# Antibody Fv variants against the RNA polymerase alpha chain C-terminal domain

The target was the C-terminal domain of the RNA polymerase alpha chain from Bacteroidota.

Target sequence: MKTEESNSPFGKLGNPARRALANAGITSLLELSKLTEKEFLHFHGVGKSSVPIVKEKMKEKGLGFRE

Starting Fv (heavy chain H: and light chain L:, each numbered sequentially): VH: EVQLVESGGGLVKPGGSLRLSCAASGFTFSNYRMHWVRQTPEKRLEWVATIINDLPLTYFPDSVKGRFTISRDNAKNSLYLQMNSLRAEDTAVYYCARLFAQTDPPPGRYIDVWGQGTTVTVSS VL: DIVMTQTPLSLSVTPGQPASISCKSSQRLVSEDGTTYLNWYLQKPGQSPQLLIYYVSNRASGVPDRFSGSGSGTDFTLKISRVEAEDVGVYYCMQDVDLLYTFGGGTKVEIK

Folding the sequences together gives this model.
Amino acid sequence: MKTEESNSPFGKLGNPARRALANAGITSLLELSKLTEKEFLHFHGVGKSSVPIVKEKMKEKGLGFRE
Amino acid sequence: EVQLVESGGGLVKPGGSLRLSCAASGFTFSNYRMHWVRQTPEKRLEWVATIINDLPLTYFPDSVKGRFTISRDNAKNSLYLQMNSLRAEDTAVYYCARLFAQTDPPPGRYIDVWGQGTTVTVSS
Amino acid sequence: DIVMTQTPLSLSVTPGQPASISCKSSQRLVSEDGTTYLNWYLQKPGQSPQLLIYYVSNRASGVPDRFSGSGSGTDFTLKISRVEAEDVGVYYCMQDVDLLYTFGGGTKVEIK
Repeated sequence: MKTEESNSPFGKLGNPARRALANAGITSLLELSKLTEKEFLHFHGVGKSSVPIVKEKMKEKGLGFRE
Repeated sequence: EVQLVESGGGLVKPGGSLRLSCAASGFTFSNYRMHWVRQTPEKRLEWVATIINDLPLTYFPDSVKGRFTISRDNAKNSLYLQMNSLRAEDTAVYYCARLFAQTDPPPGRYIDVWGQGTTVTVSS
Repeated sequence: DIVMTQTPLSLSVTPGQPASISCKSSQRLVSEDGTTYLNWYLQKPGQSPQLLIYYVSNRASGVPDRFSGSGSGTDFTLKISRVEAEDVGVYYCMQDVDLLYTFGGGTKVEIK
């Protein structure tokens, strides 16, 4: 259901990426910002298309990937 | 049901090493971020290690960084803590802990399951 | 690291009377989503810690309504409106606003 995805702090991620973040226990952009982009991409189910989505959301809050 | 069982504690001299194990059962272990938390003789709780599921992403407080290593074997439903260069202040009961995380309402992020602990005593 | 300071260190309470525990953090515990990541744990004698309150004021499943949490910014309080014998143990606040967790020093609650 796309409505739940659009309400996520992480934007419109596909189901595999949303599950990877939930399984990692990462529920906020602040926690996500403690990872490097490379570390985020190493999660199973996170593809290159997920990066600009979360970067946009982090930028809106003055956050970004570590390093 | 959901259980975490720690083992591998014991008496060790300063400078020594120990490896703790945590056997998980009753849940899909690979789907969970896992922690080690210790309790000192003074009953203070201290987080000592985190491992993110799916990846070997690990995090440590400065007090143990460089001396402790956390690992997991998802095929064996097992979490490990390798403790090197042990010091008297590492004496504690060591708990294996599972993080609950949910983004669906009601959202939650907290440690929801603790093992019974295994005791490490670092003494001459 | 975020330092968590709990007071008092111990509390001796007549059954049926209220108890109040303070937890102060060295930094704000609010994240970008407006959530304040302050939790409370209870460790009863001979047991492992168990979750009591999450996100300042939400009671975990099965926790009686005599327990309430409040606070904002850096100042947080756990209250027990009427202490019962089963409430004895050590209470800990804990922050998990980011990936580096810290606990308060604990407050031992006893019945006098």

Nothing was measured; all structures and outcomes came from a structure prediction model.

## Design 1: N to S at H:53, L to Y at L:99

H:N53, which had no stable target contact, became S, and L:L99, which rested against target K34, became Y. Predicted affinity fell far below that of the starting Fv. The model found no reliable pose. Tyrosine may have been too bulky beside K34, but either replacement could have been responsible.

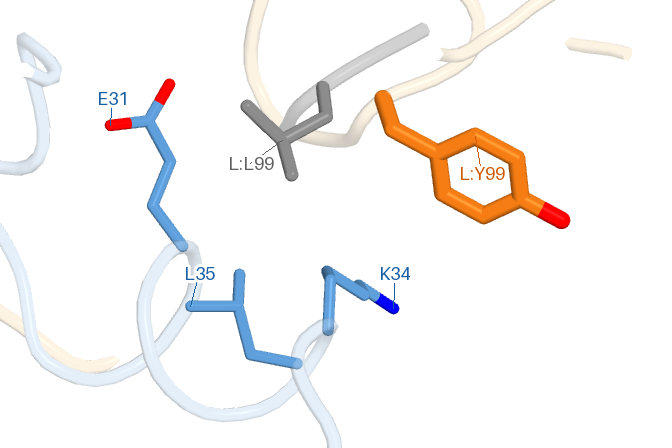
L to Y at L:99, overlaid on the parent's pose, with the old side chain gray, the new one orange and target E31, K34 and L35 blue. Here and below, any dashes link polar atoms that lie close in one sampled model; the text goes by what most predictions agree on, which may be fewer bonds.

## Design 2: S to D at L:31, L to V at L:99

D replaced L:S31, which grazed target S28 and L30, and V replaced L:L99, which lay against K34. Computed binding went up, and this design became the parent. L:D31 packed against S28, L:V99 met both E31 and K34, and L:D33 gained a salt bridge to target K61, although H:R109 lost its packing on E31. A better-seated CDR-L1 was a plausible reason, but the two replacements were not separated.

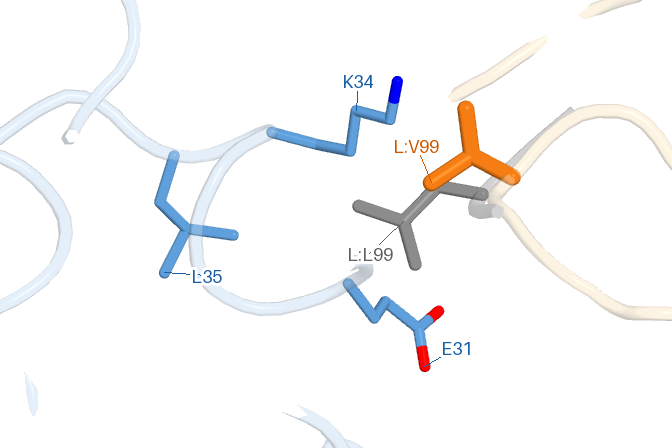
L to V at L:99, beside target E31, K34 and L35.

## Design 3: N to Y at H:31

H:N31, which packed against target N23 and hydrogen-bonded to it, was replaced by Y. By the model, the design was much less likely to bind. Tyrosine kept the packing without the hydrogen bond. Elsewhere, L:Y37 gained a hydrogen bond to target T27 and L:V99 left K34. The ring probably could not reproduce the close polar pairing of two amides.

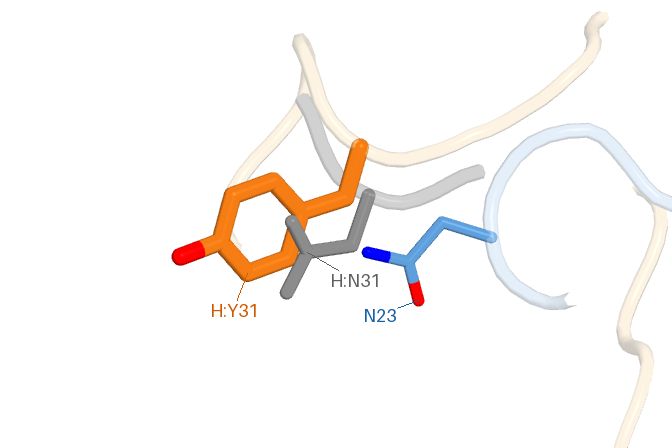
N to Y at H:31, beside target N23.

## Design 4: T to E at H:103

H:T103, in contact with target P9 and T27, became E. Predicted affinity decreased sharply, and no dependable pose emerged. Partly burying a carboxylate against these uncharged residues may have cost too much in lost hydration.

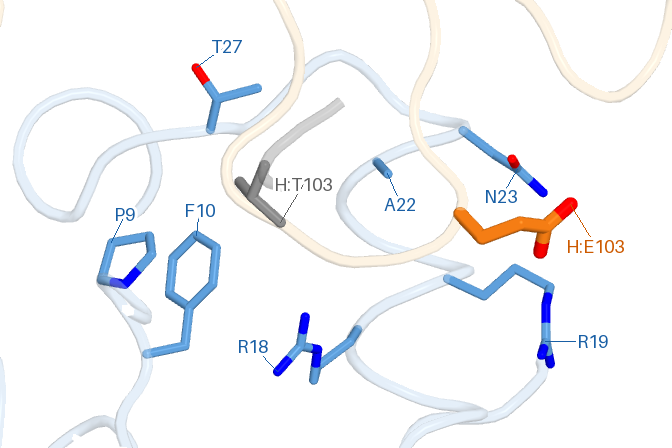
T to E at H:103, overlaid on the parent's pose, near target P9, F10, R18, A22 and T27.

## Design 5: R to K at H:33, Y to T at L:37

K replaced H:R33 and T replaced L:Y37. The arginine had packed against target A24 and G25, hydrogen-bonded to their backbone and formed a salt bridge with E31, while its own backbone bonded to that of N23. The tyrosine had only brushed T27 and S28. Computed binding went down steeply. The Fv could not be placed with confidence. Disruption of the arginine's network was a likely contributor, though L:Y37 may also have supported the loops.

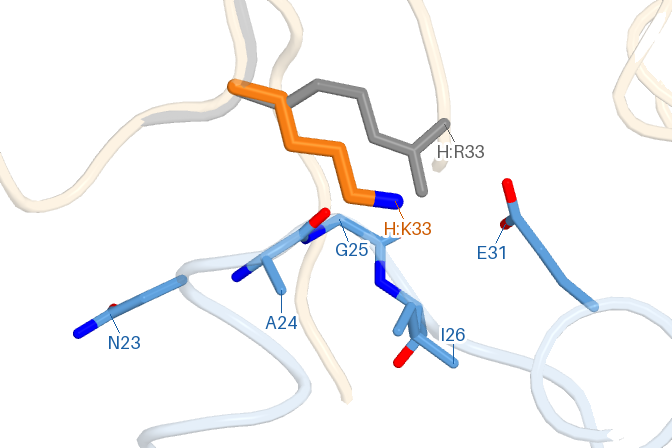
R to K at H:33, overlaid on the parent's pose, near target N23, A24, G25 and E31.

## Design 6: D to R at L:98

L:D98, which lay against target K34 in a salt bridge, became R. Predicted affinity was lower than the parent's. The arginine met L30 instead, L:D31 left S28, and L:E32 lost its contacts with L29, while H:L55 gained packing on E39. Reversing the charge beside a lysine probably turned attraction into repulsion and unsettled nearby CDR-L1.

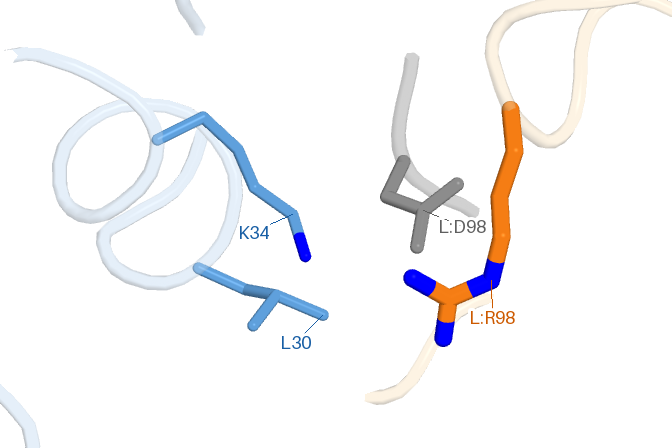
D to R at L:98, beside target L30 and K34.

## Design 7: Y to K at L:101

L:Y101, in marginal contact with target E31, was replaced by K. The model rated this design less likely to bind. The Fv took a different pose, with the lysine just reaching target H44. The tyrosine's direct contacts did not explain this; its ring may have helped shape the binding site.

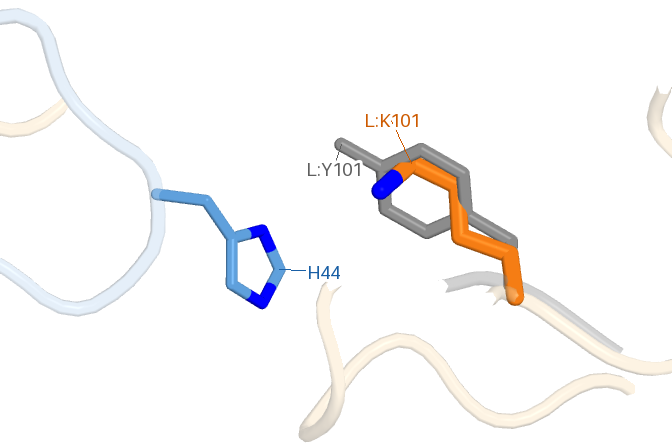
Y to K at L:101, with the parent overlaid on the new pose, near target H44.

## Design 8: N to L at H:31, E to D at L:32

H:N31, the hydrogen-bond partner of target N23, became L, and L:E32 became D. The glutamate had packed against target S28, L29 and K61 and hydrogen-bonded to the backbone of L29 and L30. Predicted affinity was far lower, with no trustworthy pose. Leucine's side chain cannot hydrogen-bond, and aspartate may have been too short to reach the backbone, so both could have contributed.

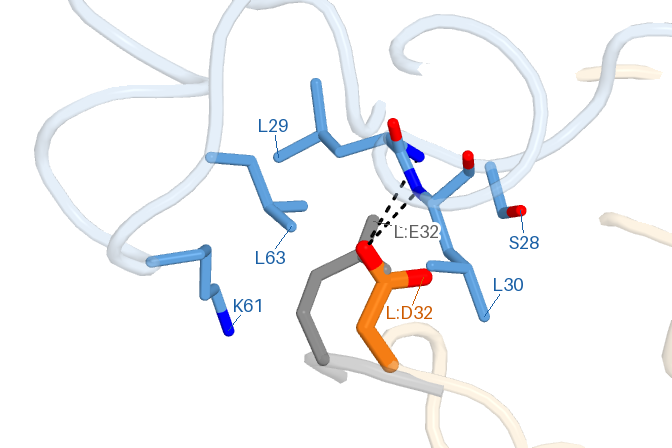
E to D at L:32, near target S28, L29, L30 and K61.

## Design 9: I to W at H:52, Q to S at H:102

W replaced H:I52, which sat against target A24 and F43, and S replaced H:Q102, which skimmed T27. Computed binding dropped greatly, and the model settled on no clear pose. An indole may have overfilled the hydrophobic space that isoleucine occupied, although an effect of the serine could not be excluded.

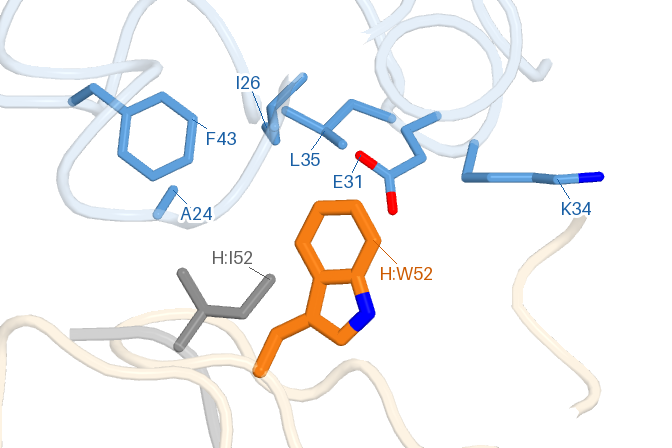
I to W at H:52, near target A24, I26, L35 and F43.

## Design 10: G to I at H:108

H:G108, which only grazed target T27, became I. Predicted affinity increased, and the replacement was carried forward. Isoleucine itself still hardly touched T27, but H:T103 gained packing on target F10 and L21 and a hydrogen bond to the R18 backbone. The effect seemed indirect: a branched residue in place of flexible glycine may have held CDR-H3 in a better-fitting shape.

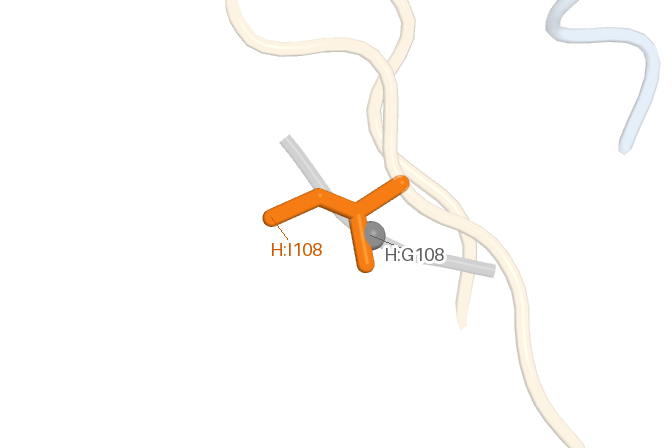
G to I at H:108, with no target residue near enough to be drawn.

## Design 11: R to K at H:33

H:R33, which engaged target A24, G25 and E31, was replaced by K, this time alone. Computed binding went down. Lysine kept the packing and the E31 salt bridge but lost the hydrogen bonds to the A24 and G25 backbone. L:D31 also left target S28, while L:E32 reached L63. Charge alone apparently could not stand in for the several hydrogen-bond donors of a guanidinium group.

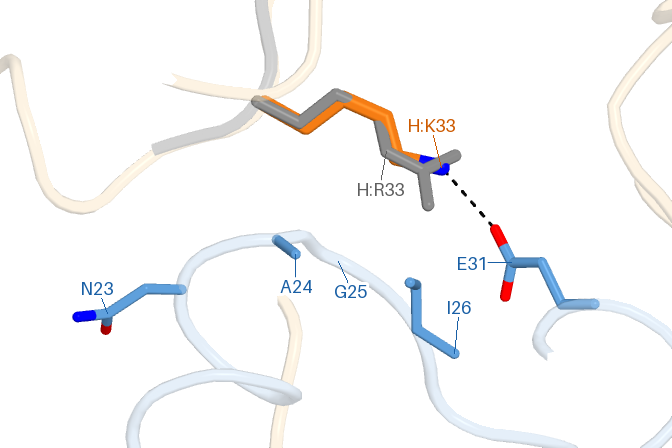
R to K at H:33, beside target N23, A24, G25 and E31.

## Design 12: R to K at H:109, E to S at L:32

K replaced H:R109, which hydrogen-bonded to target T27 and paired with E31. S replaced L:E32, which touched S28, L29 and K61 and held the backbone of L29 and L30. Predicted affinity decreased. Lysine kept the salt bridge but not the T27 bond, and serine touched only K61. L:D31 left S28 and the bridge from L:D33 to K61 disappeared, though L:D98 gained L30. Lost hydrogen bonds at either position could have accounted for the decrease.

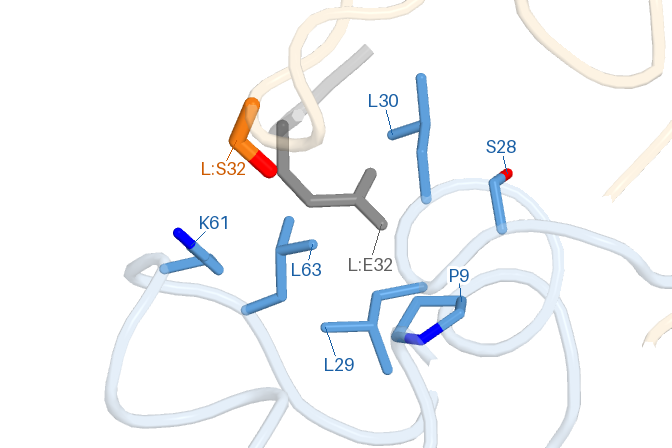
E to S at L:32, near target S28, L29, L30 and K61.

## Design 13: R to I at H:33, L to Y at H:55

H:R33, the partner of target A24, G25 and E31, became I, and H:L55, which leaned on target H42, became Y. The design was far less likely to bind, by the model, and its pose was unresolved. Isoleucine could supply none of arginine's polar side-chain contacts, which probably mattered; the tyrosine's share was unknown.

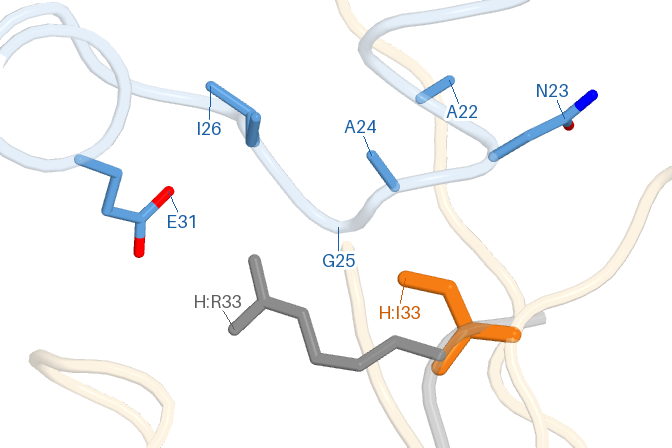
R to I at H:33, near target N23, A24, G25 and E31.

## Design 14: D to A at L:31

L:D31, which rested against target S28 and L30, was replaced by A. Predicted affinity was lower. Alanine made no lasting contact, and L:D33 lost its salt bridge to K61, although L:D98 picked up L30. That bridge had first appeared along with L:D31, suggesting that this aspartate helped position CDR-L1.

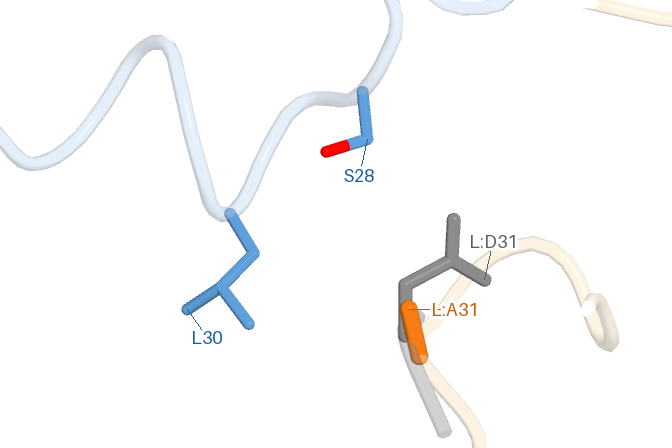
D to A at L:31, beside target S28 and L30.

## Design 15: N to G at H:31

H:N31, still packed against and hydrogen-bonded to target N23, became G. Computed binding went far down. Glycine scarcely reached N23, and H:R33 lost its packing on A24. Since both a larger and a smaller residue had fared badly, the amide's hydrogen bond and fit seemed to be what counted.

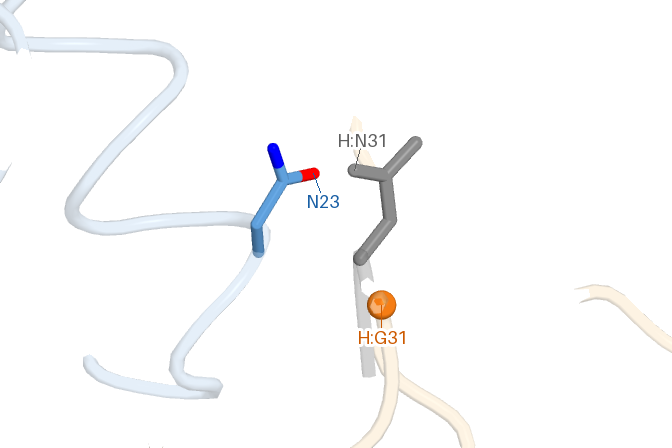
N to G at H:31, beside target N23.

## Design 16: T to I at H:103, V to L at L:99

I replaced H:T103, which touched target F10, L21, A22 and T27 and hydrogen-bonded to the R18 backbone. L:V99, which touched K34, returned to L. Predicted affinity was higher, and both replacements were kept. Isoleucine retained those four packing contacts and exchanged the hydrogen bond for packing on R18, while L:L99 reached E31 as well as K34. A nonpolar side chain plausibly suited the largely hydrophobic patch at H:103, consistent with glutamate's poor showing there, but neither replacement was tested alone.

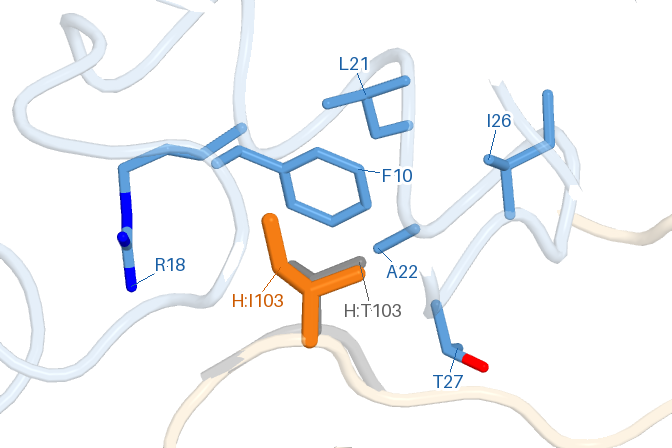
T to I at H:103, among target F10, R18, L21, A22 and T27.

## The final design and what the target favored

Design 16 was the best overall, with a predicted affinity far above that of the starting Fv and a confidently modelled interface. Its net replacements were S to D at L:31, G to I at H:108 and T to I at H:103.

Final sequence: VH: EVQLVESGGGLVKPGGSLRLSCAASGFTFSNYRMHWVRQTPEKRLEWVATIINDLPLTYFPDSVKGRFTISRDNAKNSLYLQMNSLRAEDTAVYYCARLFAQIDPPPIRYIDVWGQGTTVTVSS VL: DIVMTQTPLSLSVTPGQPASISCKSSQRLVDEDGTTYLNWYLQKPGQSPQLLIYYVSNRASGVPDRFSGSGSGTDFTLKISRVEAEDVGVYYCMQDVDLLYTFGGGTKVEIK

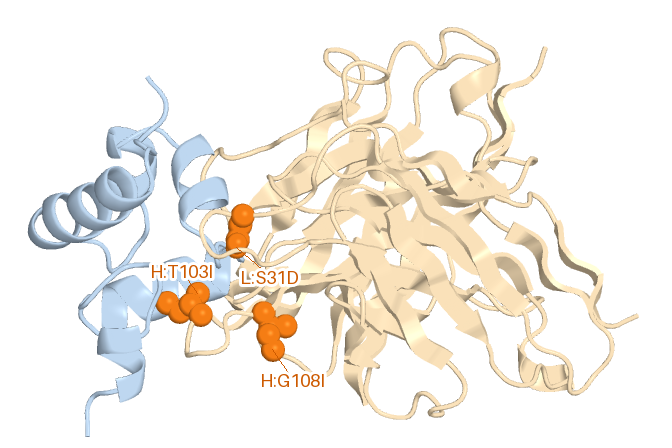
The whole final complex, with the target pale blue, the Fv pale orange and side chains that differ from the start as orange spheres.

The predictions favored specific polar side chains along the target stretch from N23 to K34. The clearest cases were asparagine at H:31 for N23, arginine at H:33 for E31 and the backbone of A24 and G25, aspartate at L:31 beside S28 and L30, and aspartate at L:98 for K34. Glutamate at L:32 and arginine at H:109 added hydrogen bonds, though they were only replaced in combination with other positions.

Around these, the favored design placed medium-sized aliphatic residues: H:I103 against target F10, L21 and A22; H:I52, H:L55 and H:L57 around F43; and L:L99 along E31 and K34. H:I108 and L:Y101 were preferred despite little direct contact, perhaps for loop shape. The predictions disfavored giving up the hydrogen bonds at H:31 or H:33, even with charge preserved, as well as a positive charge at L:98 or L:101 and a negative one at H:103. Less certainly, they argued against large aromatics at H:52, H:55 and L:99.